The site on this Flavobacteriaceae DUF4251 domain-containing protein poses a problem of mixed chemistry. Its strands present tyrosines and small side chains next to acidic and basic ones, so a binder has to cover the greasy patches while giving the charges suitable partners.

Target sequence: MRTVYFYLMLMLGLLSSCASTKSVNTDQIKNIVEKQYFNIESDIAQPSASVGMANLQNSGLLGIGNSASNINLIGNSNFLEVKGDSITSYLPYYGERYSNVGYGSDNGGIELEGDVKNYVVVWNDKKQHYTITFQAKSKNSNELFDARLVLYPNLKSYLTLSSPSRTSITYIGKVKEIYDKTSS

Starting binder, a 90-residue helical minibinder: SHWEKVLDRMLEKIEKMLEKKLEDMSIEELVELMKELNGAYFFINFTIRYFAAKGKSKESVRIIKELKKERKIVTEILDDVLYVIEKKEQ

Co-folded model of the target and the binder:
Amino acid sequence: MRTVYFYLMLMLGLLSSCASTKSVNTDQIKNIVEKQYFNIESDIAQPSASVGMANLQNSGLLGIGNSASNINLIGNSNFLEVKGDSITSYLPYYGERYSNVGYGSDNGGIELEGDVKNYVVVWNDKKQHYTITFQAKSKNSNELFDARLVLYPNLKSYLTLSSPSRTSITYIGKVKEIYDKTSS
Amino acid sequence: SHWEKVLDRMLEKIEKMLEKKLEDMSIEELVELMKELNGAYFFINFTIRYFAAKGKSKESVRIIKELKKERKIVTEILDDVLYVIEKKEQ
Repeated sequence: MRTVYFYLMLMLGLLSSCASTKSVNTDQIKNIVEKQYFNIESDIAQPSASVGMANLQNSGLLGIGNSASNINLIGNSNFLEVKGDSITSYLPYYGERYSNVGYGSDNGGIELEGDVKNYVVVWNDKKQHYTITFQAKSKNSNELFDARLVLYPNLKSYLTLSSPSRTSITYIGKVKEIYDKTSS
Repeated sequence: SHWEKVLDRMLEKIEKMLEKKLEDMSIEELVELMKELNGAYFFINFTIRYFAAKGKSKESVRIIKELKKERKIVTEILDDVLYVIEKKEQ
């Protein structure tokens, strides 16, 4: 495919312009990622642009300080928790659904529950971040979500969720370690 | 095929946006580029799973291999976009 070679040339140009050699302390994020026992709470949701989101913005229903491209979540409870192989979440969803993929109630959010699938962790030394990818099932439907989570040494998180039945959304927030009180 | 035309349109839009250097983009432009890259990333993942579910014919294996190469390029650009966003916010 000719487009693959074009992207490779662009990729080489982009990589040459952004190198940083400064070391940052990565011990905290490394510990969090290796323990695989963490919580993410997000301050911002960035849904994909859509006709439905544009109508919401024009109606004023998003509220002051919110837009179709940048929704403030401060004061709205949200989380994604990973505990070993187990995941739970509640993440407010803004965007369009292409079809109904299951039966049951939809609480207006992405509620994941169950074991993660294909959990892959990669450290990018040049960009100084972790990328974590996995699939997880919705609690309330047959919907299977793809997740791409990027974690920085300063604990900033970018979480993107998508499924074939809806537009993707990115959540921006912070990761923290979950401390287990099982010691005797 | 239809999925190839959809993916080509996504990649052409990304190529057009990349005519401007990442470091010259505003945060808003970088966020819009990130959204397009995420769209392509997840579409590629869906397409890989579609062909994996059809079995391991030589054609499906070849298509999956090529899609994985394209996915790698998309994720590398995504990583660069995030890196530039984080630098601008320092």

All the structures here are computed, as is every verdict on whether binding rises, falls or stays put.

## Step 1: R49W, E70I, Y83R

Once these mutations are made, the binder is predicted to grip far more loosely than the starting design. No reliable pose emerges, so blame is hard to assign. Tryptophan cannot replace R49's salt bridge to target D146, and arginine at 83 would put a positive charge beside target K127. E70 has no steady contact to lose.

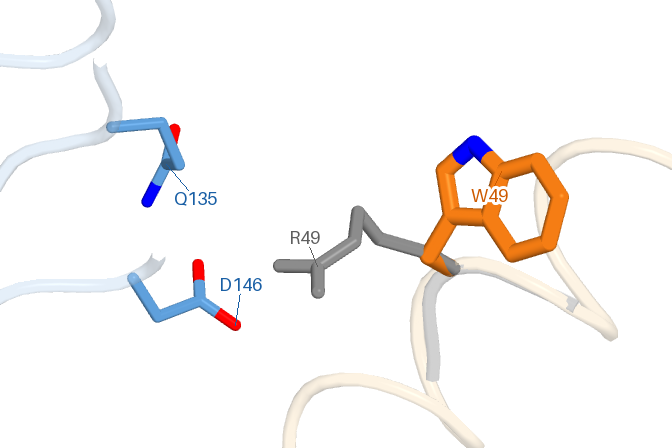
R49W overlaid on the earlier pose near target Q135 and D146, with the old side chain gray, the new one orange and target residues blue. Dashes in these pictures mark polar contacts in a single prediction; the text follows the consensus of the predictions, so the two can differ.

## Step 2: L82I

The takeaway for L82I is that predicted binding deteriorates sharply. On helix 3, leucine rests against target V150 and Y158, whereas isoleucine meets Y152 and Y158. Binder D79 also loses its hydrogen bond to target N124, while helix 2 gains contacts. These shifts don't readily explain so large a drop.

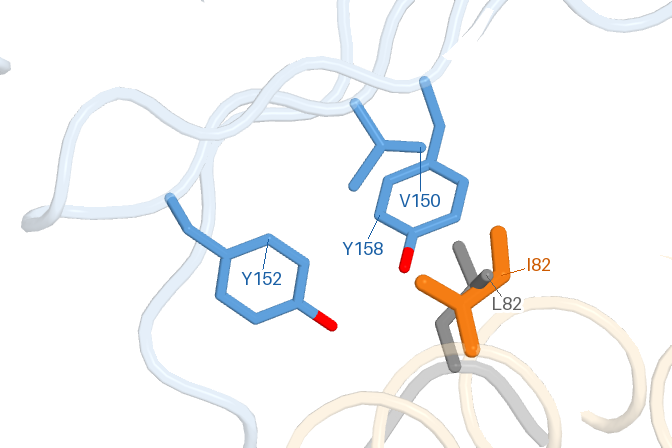
L82I beside target V150, Y152 and Y158.

## Step 3: I14L, E32T, N38T

Following these mutations, the modelled complex is much less stable. Only position 38, on helix 2, touches the target steadily, and threonine lies against T160 just as asparagine does. Binder D79 again lets go of target N124, but the contacts single out no culprit.

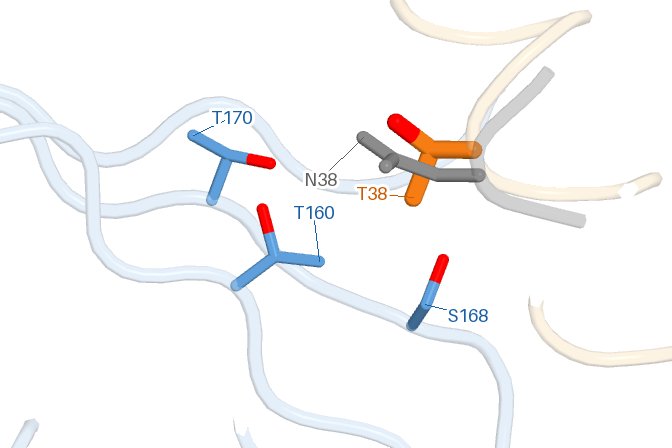
N38T near target T160, S168 and T170.

## Step 4: E86Y

With E86Y in place, predicted binding is weaker than for the starting design. The helix 3 glutamate lies against target Y152, K156 and Y158, forming a salt bridge with the lysine and a hydrogen bond with Y158. Tyrosine keeps only the Y152 contact, which in this setting seems too little compensation.

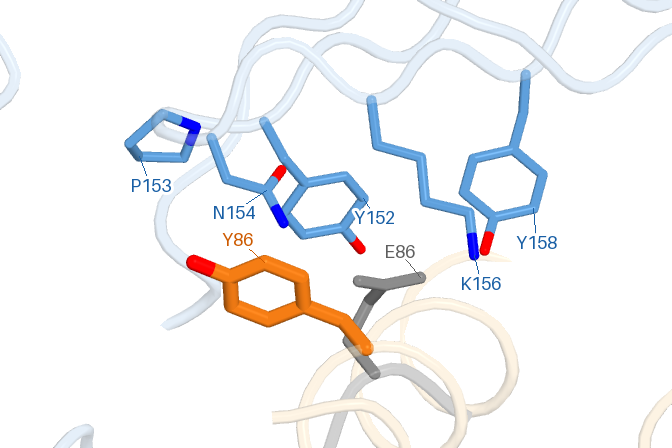
E86Y among target Y152, P153, N154, K156 and Y158.

## Step 5: E86W

E86W probably makes a much worse binder, going by the prediction. Tryptophan touches target Y152 and hydrogen-bonds to N154, but it too gives up K156 and Y158. A larger ring apparently does not make up for those partners.

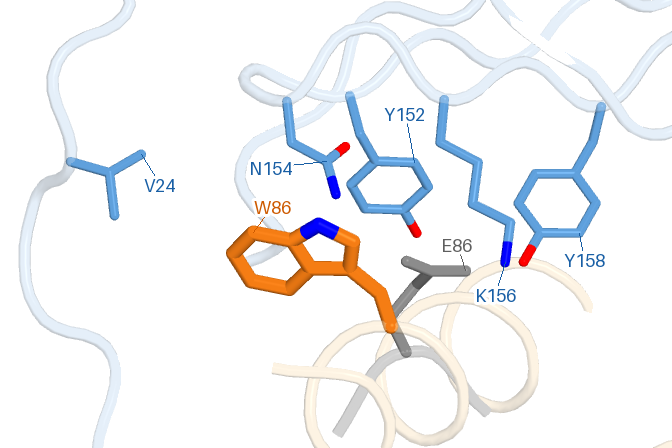
E86W among target V24, Y152, N154, K156 and Y158.

## Step 6: F42H

Swap in F42H and the binder is expected to end up weaker. Phenylalanine on helix 2 covers target D146, T160 and S162. Histidine moves to T167 and S168 and hydrogen-bonds to the R166 backbone, suggesting that a smaller, polar ring is less suited to covering the strand surface. The starting design is still the best so far.

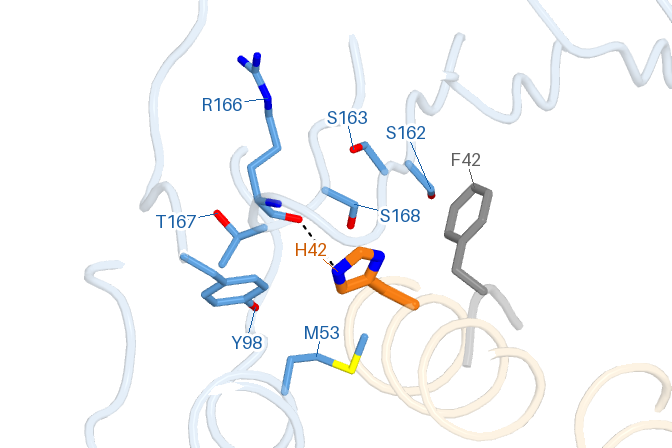
F42H with target residues including S162, R166, T167 and S168.

## Step 7: E15N

Once E15N is made, the predicted grip is about as tight as before. The helix 1 glutamate has no steady partner, while asparagine touches target Y7 and hydrogen-bonds to the T3 backbone. These peripheral contacts seem to add little, and the mutation is not kept.

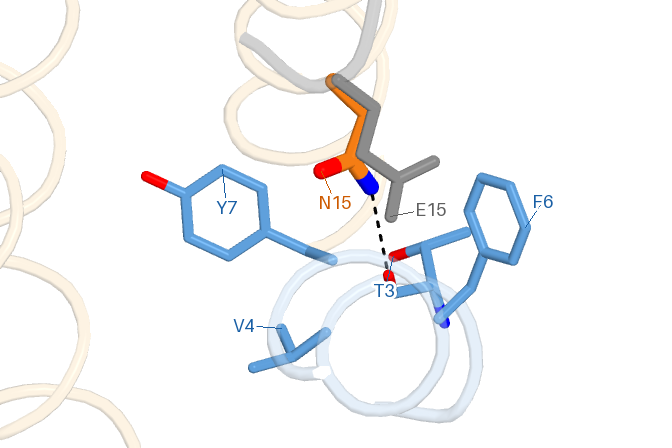
E15N near target T3, V4, F6 and Y7.

## Step 8: V31T

For V31T, the takeaway is that computed binding improves, making this the best design so far. Threonine replaces a methyl with a hydroxyl on helix 2, yet both side chains only graze target Q46. The pose shifts, so later steps start from somewhat different contacts, but the local ones don't explain the gain.

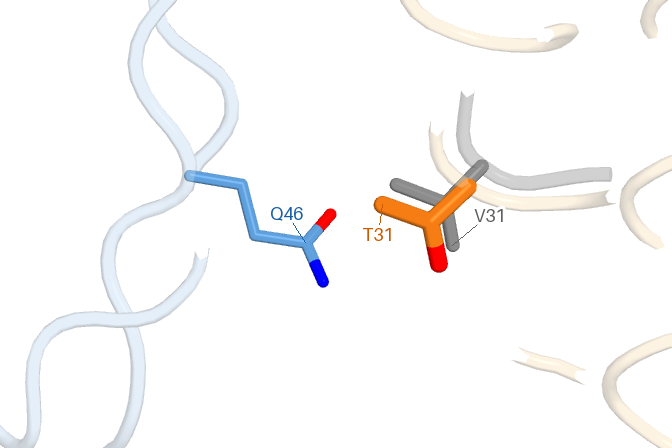
V31T beside target Q46.

## Step 9: E15M, I73V, I85Y

Following these mutations, the complex is predicted to be far less stable than with the best design so far. M15 adds target L8 to its Y7 contact, and V73 trades target Y5 for M9. Where I85 merely brushes target Y158, tyrosine leans on Y158 and I172 and hydrogen-bonds to Q46.

Meanwhile, binder F42 loses target S168, and F46 loses S162 and S163. The new contacts may come at the expense of helix 2's seating, and none of these mutations is kept.

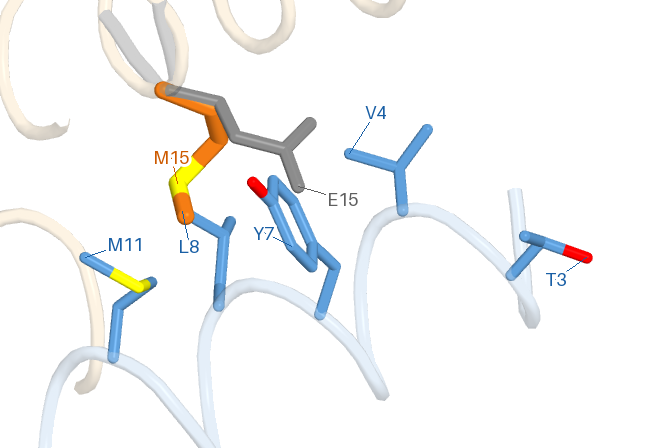
E15M near target T3, V4, Y7, L8 and M11.

## Step 10: N38H, Y83Q, E86Y

With these three in place, predicted binding is stronger, and all are carried forward. H38 hydrogen-bonds to target T160, replacing asparagine's bond to T170. Y83 rests on target T21 and K127, whereas glutamine stays on K127 and hydrogen-bonds to its backbone and to Y152. Y86 gives up glutamate's salt bridge but lies against target Y152, N154 and K156, hydrogen-bonding to N154. Binder E89 takes over the bond to target Y158.

E86Y alone fares worse in step 4, so its value seems to depend on its surroundings, and no one mutation can claim this gain. The bond from binder D79 to target N124 disappears here too, so it is unlikely to be essential.

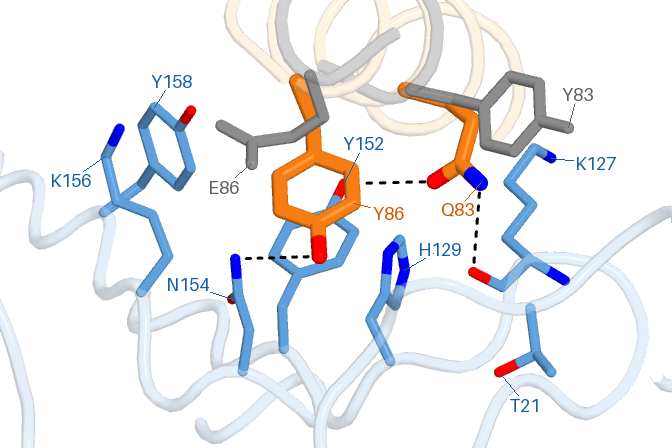
E86Y and Y83Q with target residues including K127, Y152, N154, K156 and Y158.

## Step 11: F46L, Q83K, Q90K

This set probably gives a far worse binder, and the prediction yields no trustworthy pose. Leucine removes the ring covering target D146 and S162 through P164. Lysine at 83 replaces glutamine's hydrogen-bonding amide and may be repelled by target K127, like the arginine in step 1. Q90 only skims target N154. The effects can't be separated, and the step 10 design stays.

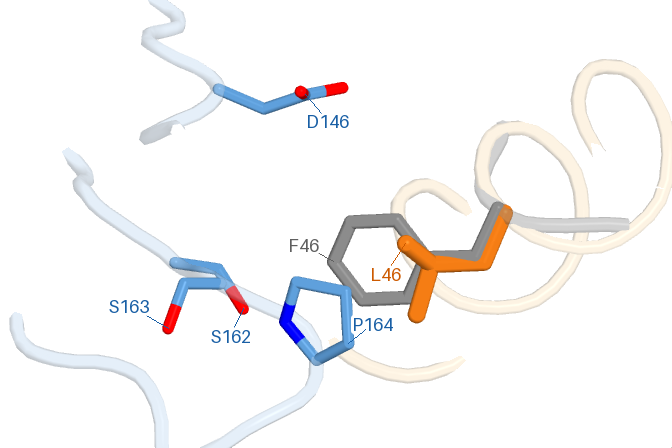
F46L overlaid on the earlier pose beside target D146, S162, S163 and P164.

## Step 12: M25Q, T75D, L82I

Swap in these three and the modelled binder ends up stronger, becoming the best design so far. T75 hardly reaches target R148, but aspartate forms a salt bridge with it, along with a backbone hydrogen bond. I82 keeps leucine's contacts with target V150, Y152 and Y158, and loop position 25 has no steady contact either way.

The new charge pair is a plausible contributor, though it is never tested alone. L82I, so costly in step 2, is at least tolerated in this company.

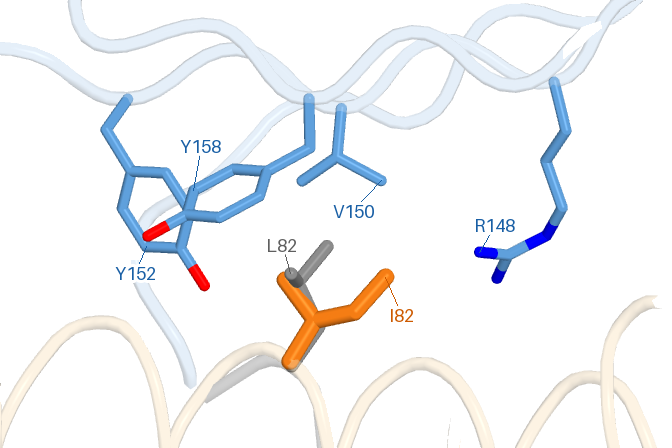
L82I near target R148, V150, Y152 and Y158, with the old binder overlaid on the new pose.

## Step 13: F46Y

Once F46Y is made, the binder is expected to hold on about as tightly as the best design so far. Tyrosine stays on target S163 and P164 and trades packing against D146 and S162 for hydrogen bonds to S162 and the S163 backbone. The exchange looks even, and phenylalanine is retained.

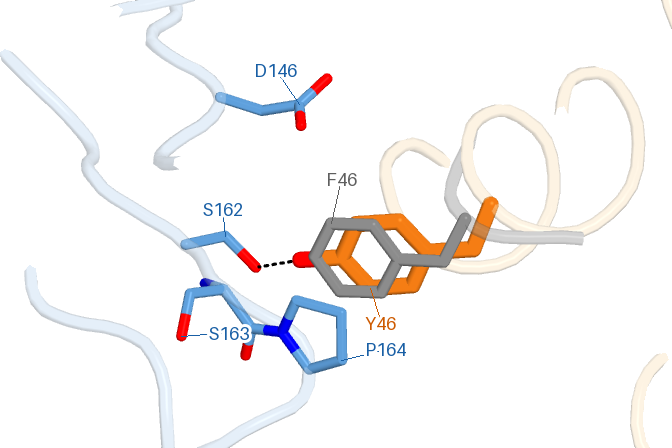
F46Y beside target D146, S162, S163 and P164.

## Step 14: D8E

The takeaway for D8E is that predicted binding holds steady. The helix 1 aspartate has a salt bridge to target R2, while the longer glutamate finds no lasting partner and the pose shifts. That bridge appears dispensable, though D8 stays.

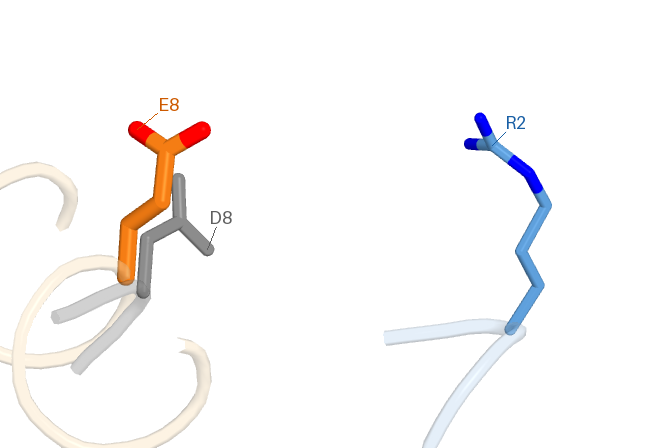
D8E near target R2.

## Step 15: L7M, L18V, E70N

Following these mutations, the modelled complex is about equally stable, so they are not adopted. Binder L7 and E70 both touch target R2, the latter through a salt bridge, and neither replacement does. Position 18 has no steady contact before or after. Again, R2 seems to contribute little.

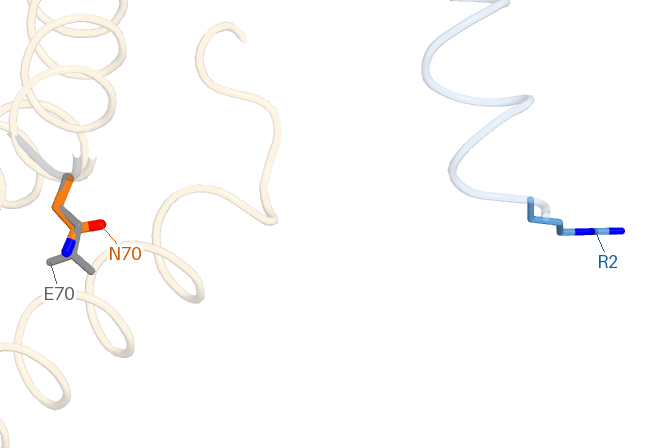
E70N near target R2.

## Step 16: E66Q

With E66Q in place, computed binding is about the same, and E66 is retained. Neither side chain makes steady contact from this spot on helix 3, which fits with the charge mattering little.

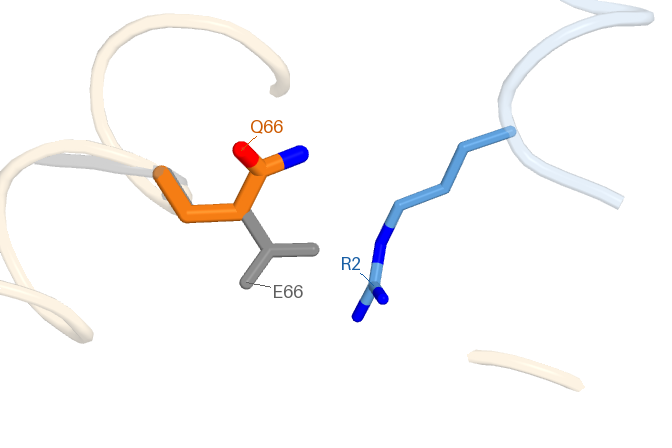
E66Q near target R2.

## What this target wants

The best design overall comes from step 12 and carries M25Q, V31T, N38H, T75D, L82I, Y83Q and E86Y. It is predicted to bind far better than the start, with a confidently modelled interface.

Final sequence: SHWEKVLDRMLEKIEKMLEKKLEDQSIEELTELMKELHGAYFFINFTIRYFAAKGKSKESVRIIKELKKERKIVDEILDDVIQVIYKKEQ

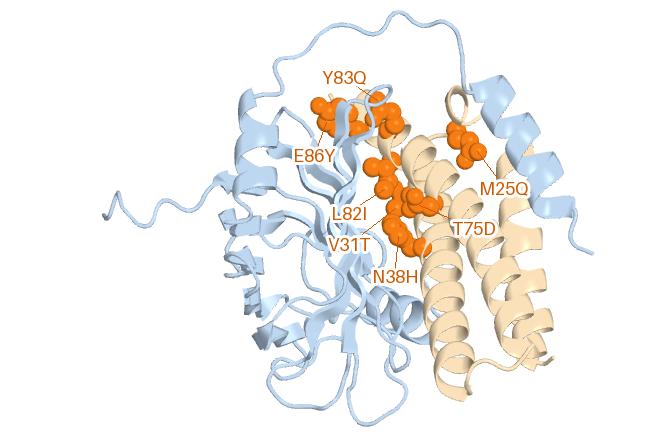
The final complex, with the target pale blue, the binder pale orange and side chains that differ from the start as orange spheres.

The predictions favor an interface carried by helices 2 and 3. On helix 2, that means phenylalanine at 42 and phenylalanine or tyrosine at 46, covering the target around S162. Beside them, the best design pairs H38 with target T160 and R49 with target D146. Threonine is preferred over valine at 31, for unclear reasons.

On helix 3, the favored combination sets acids at 75, 79, 80 and 89 against target R148, K127 and K156. It has an aliphatic side chain at 82, a neutral hydrogen-bonding one at 83, and tyrosine at 86 next to target Y152 and N154. The choices at 82 and 86 depend on context, so take them together with their companion mutations.

The predictions argue against histidine at 42, tryptophan at 86 and, less certainly, positive charge at 83. They offer little reward for pursuing contacts near the target's N-terminus.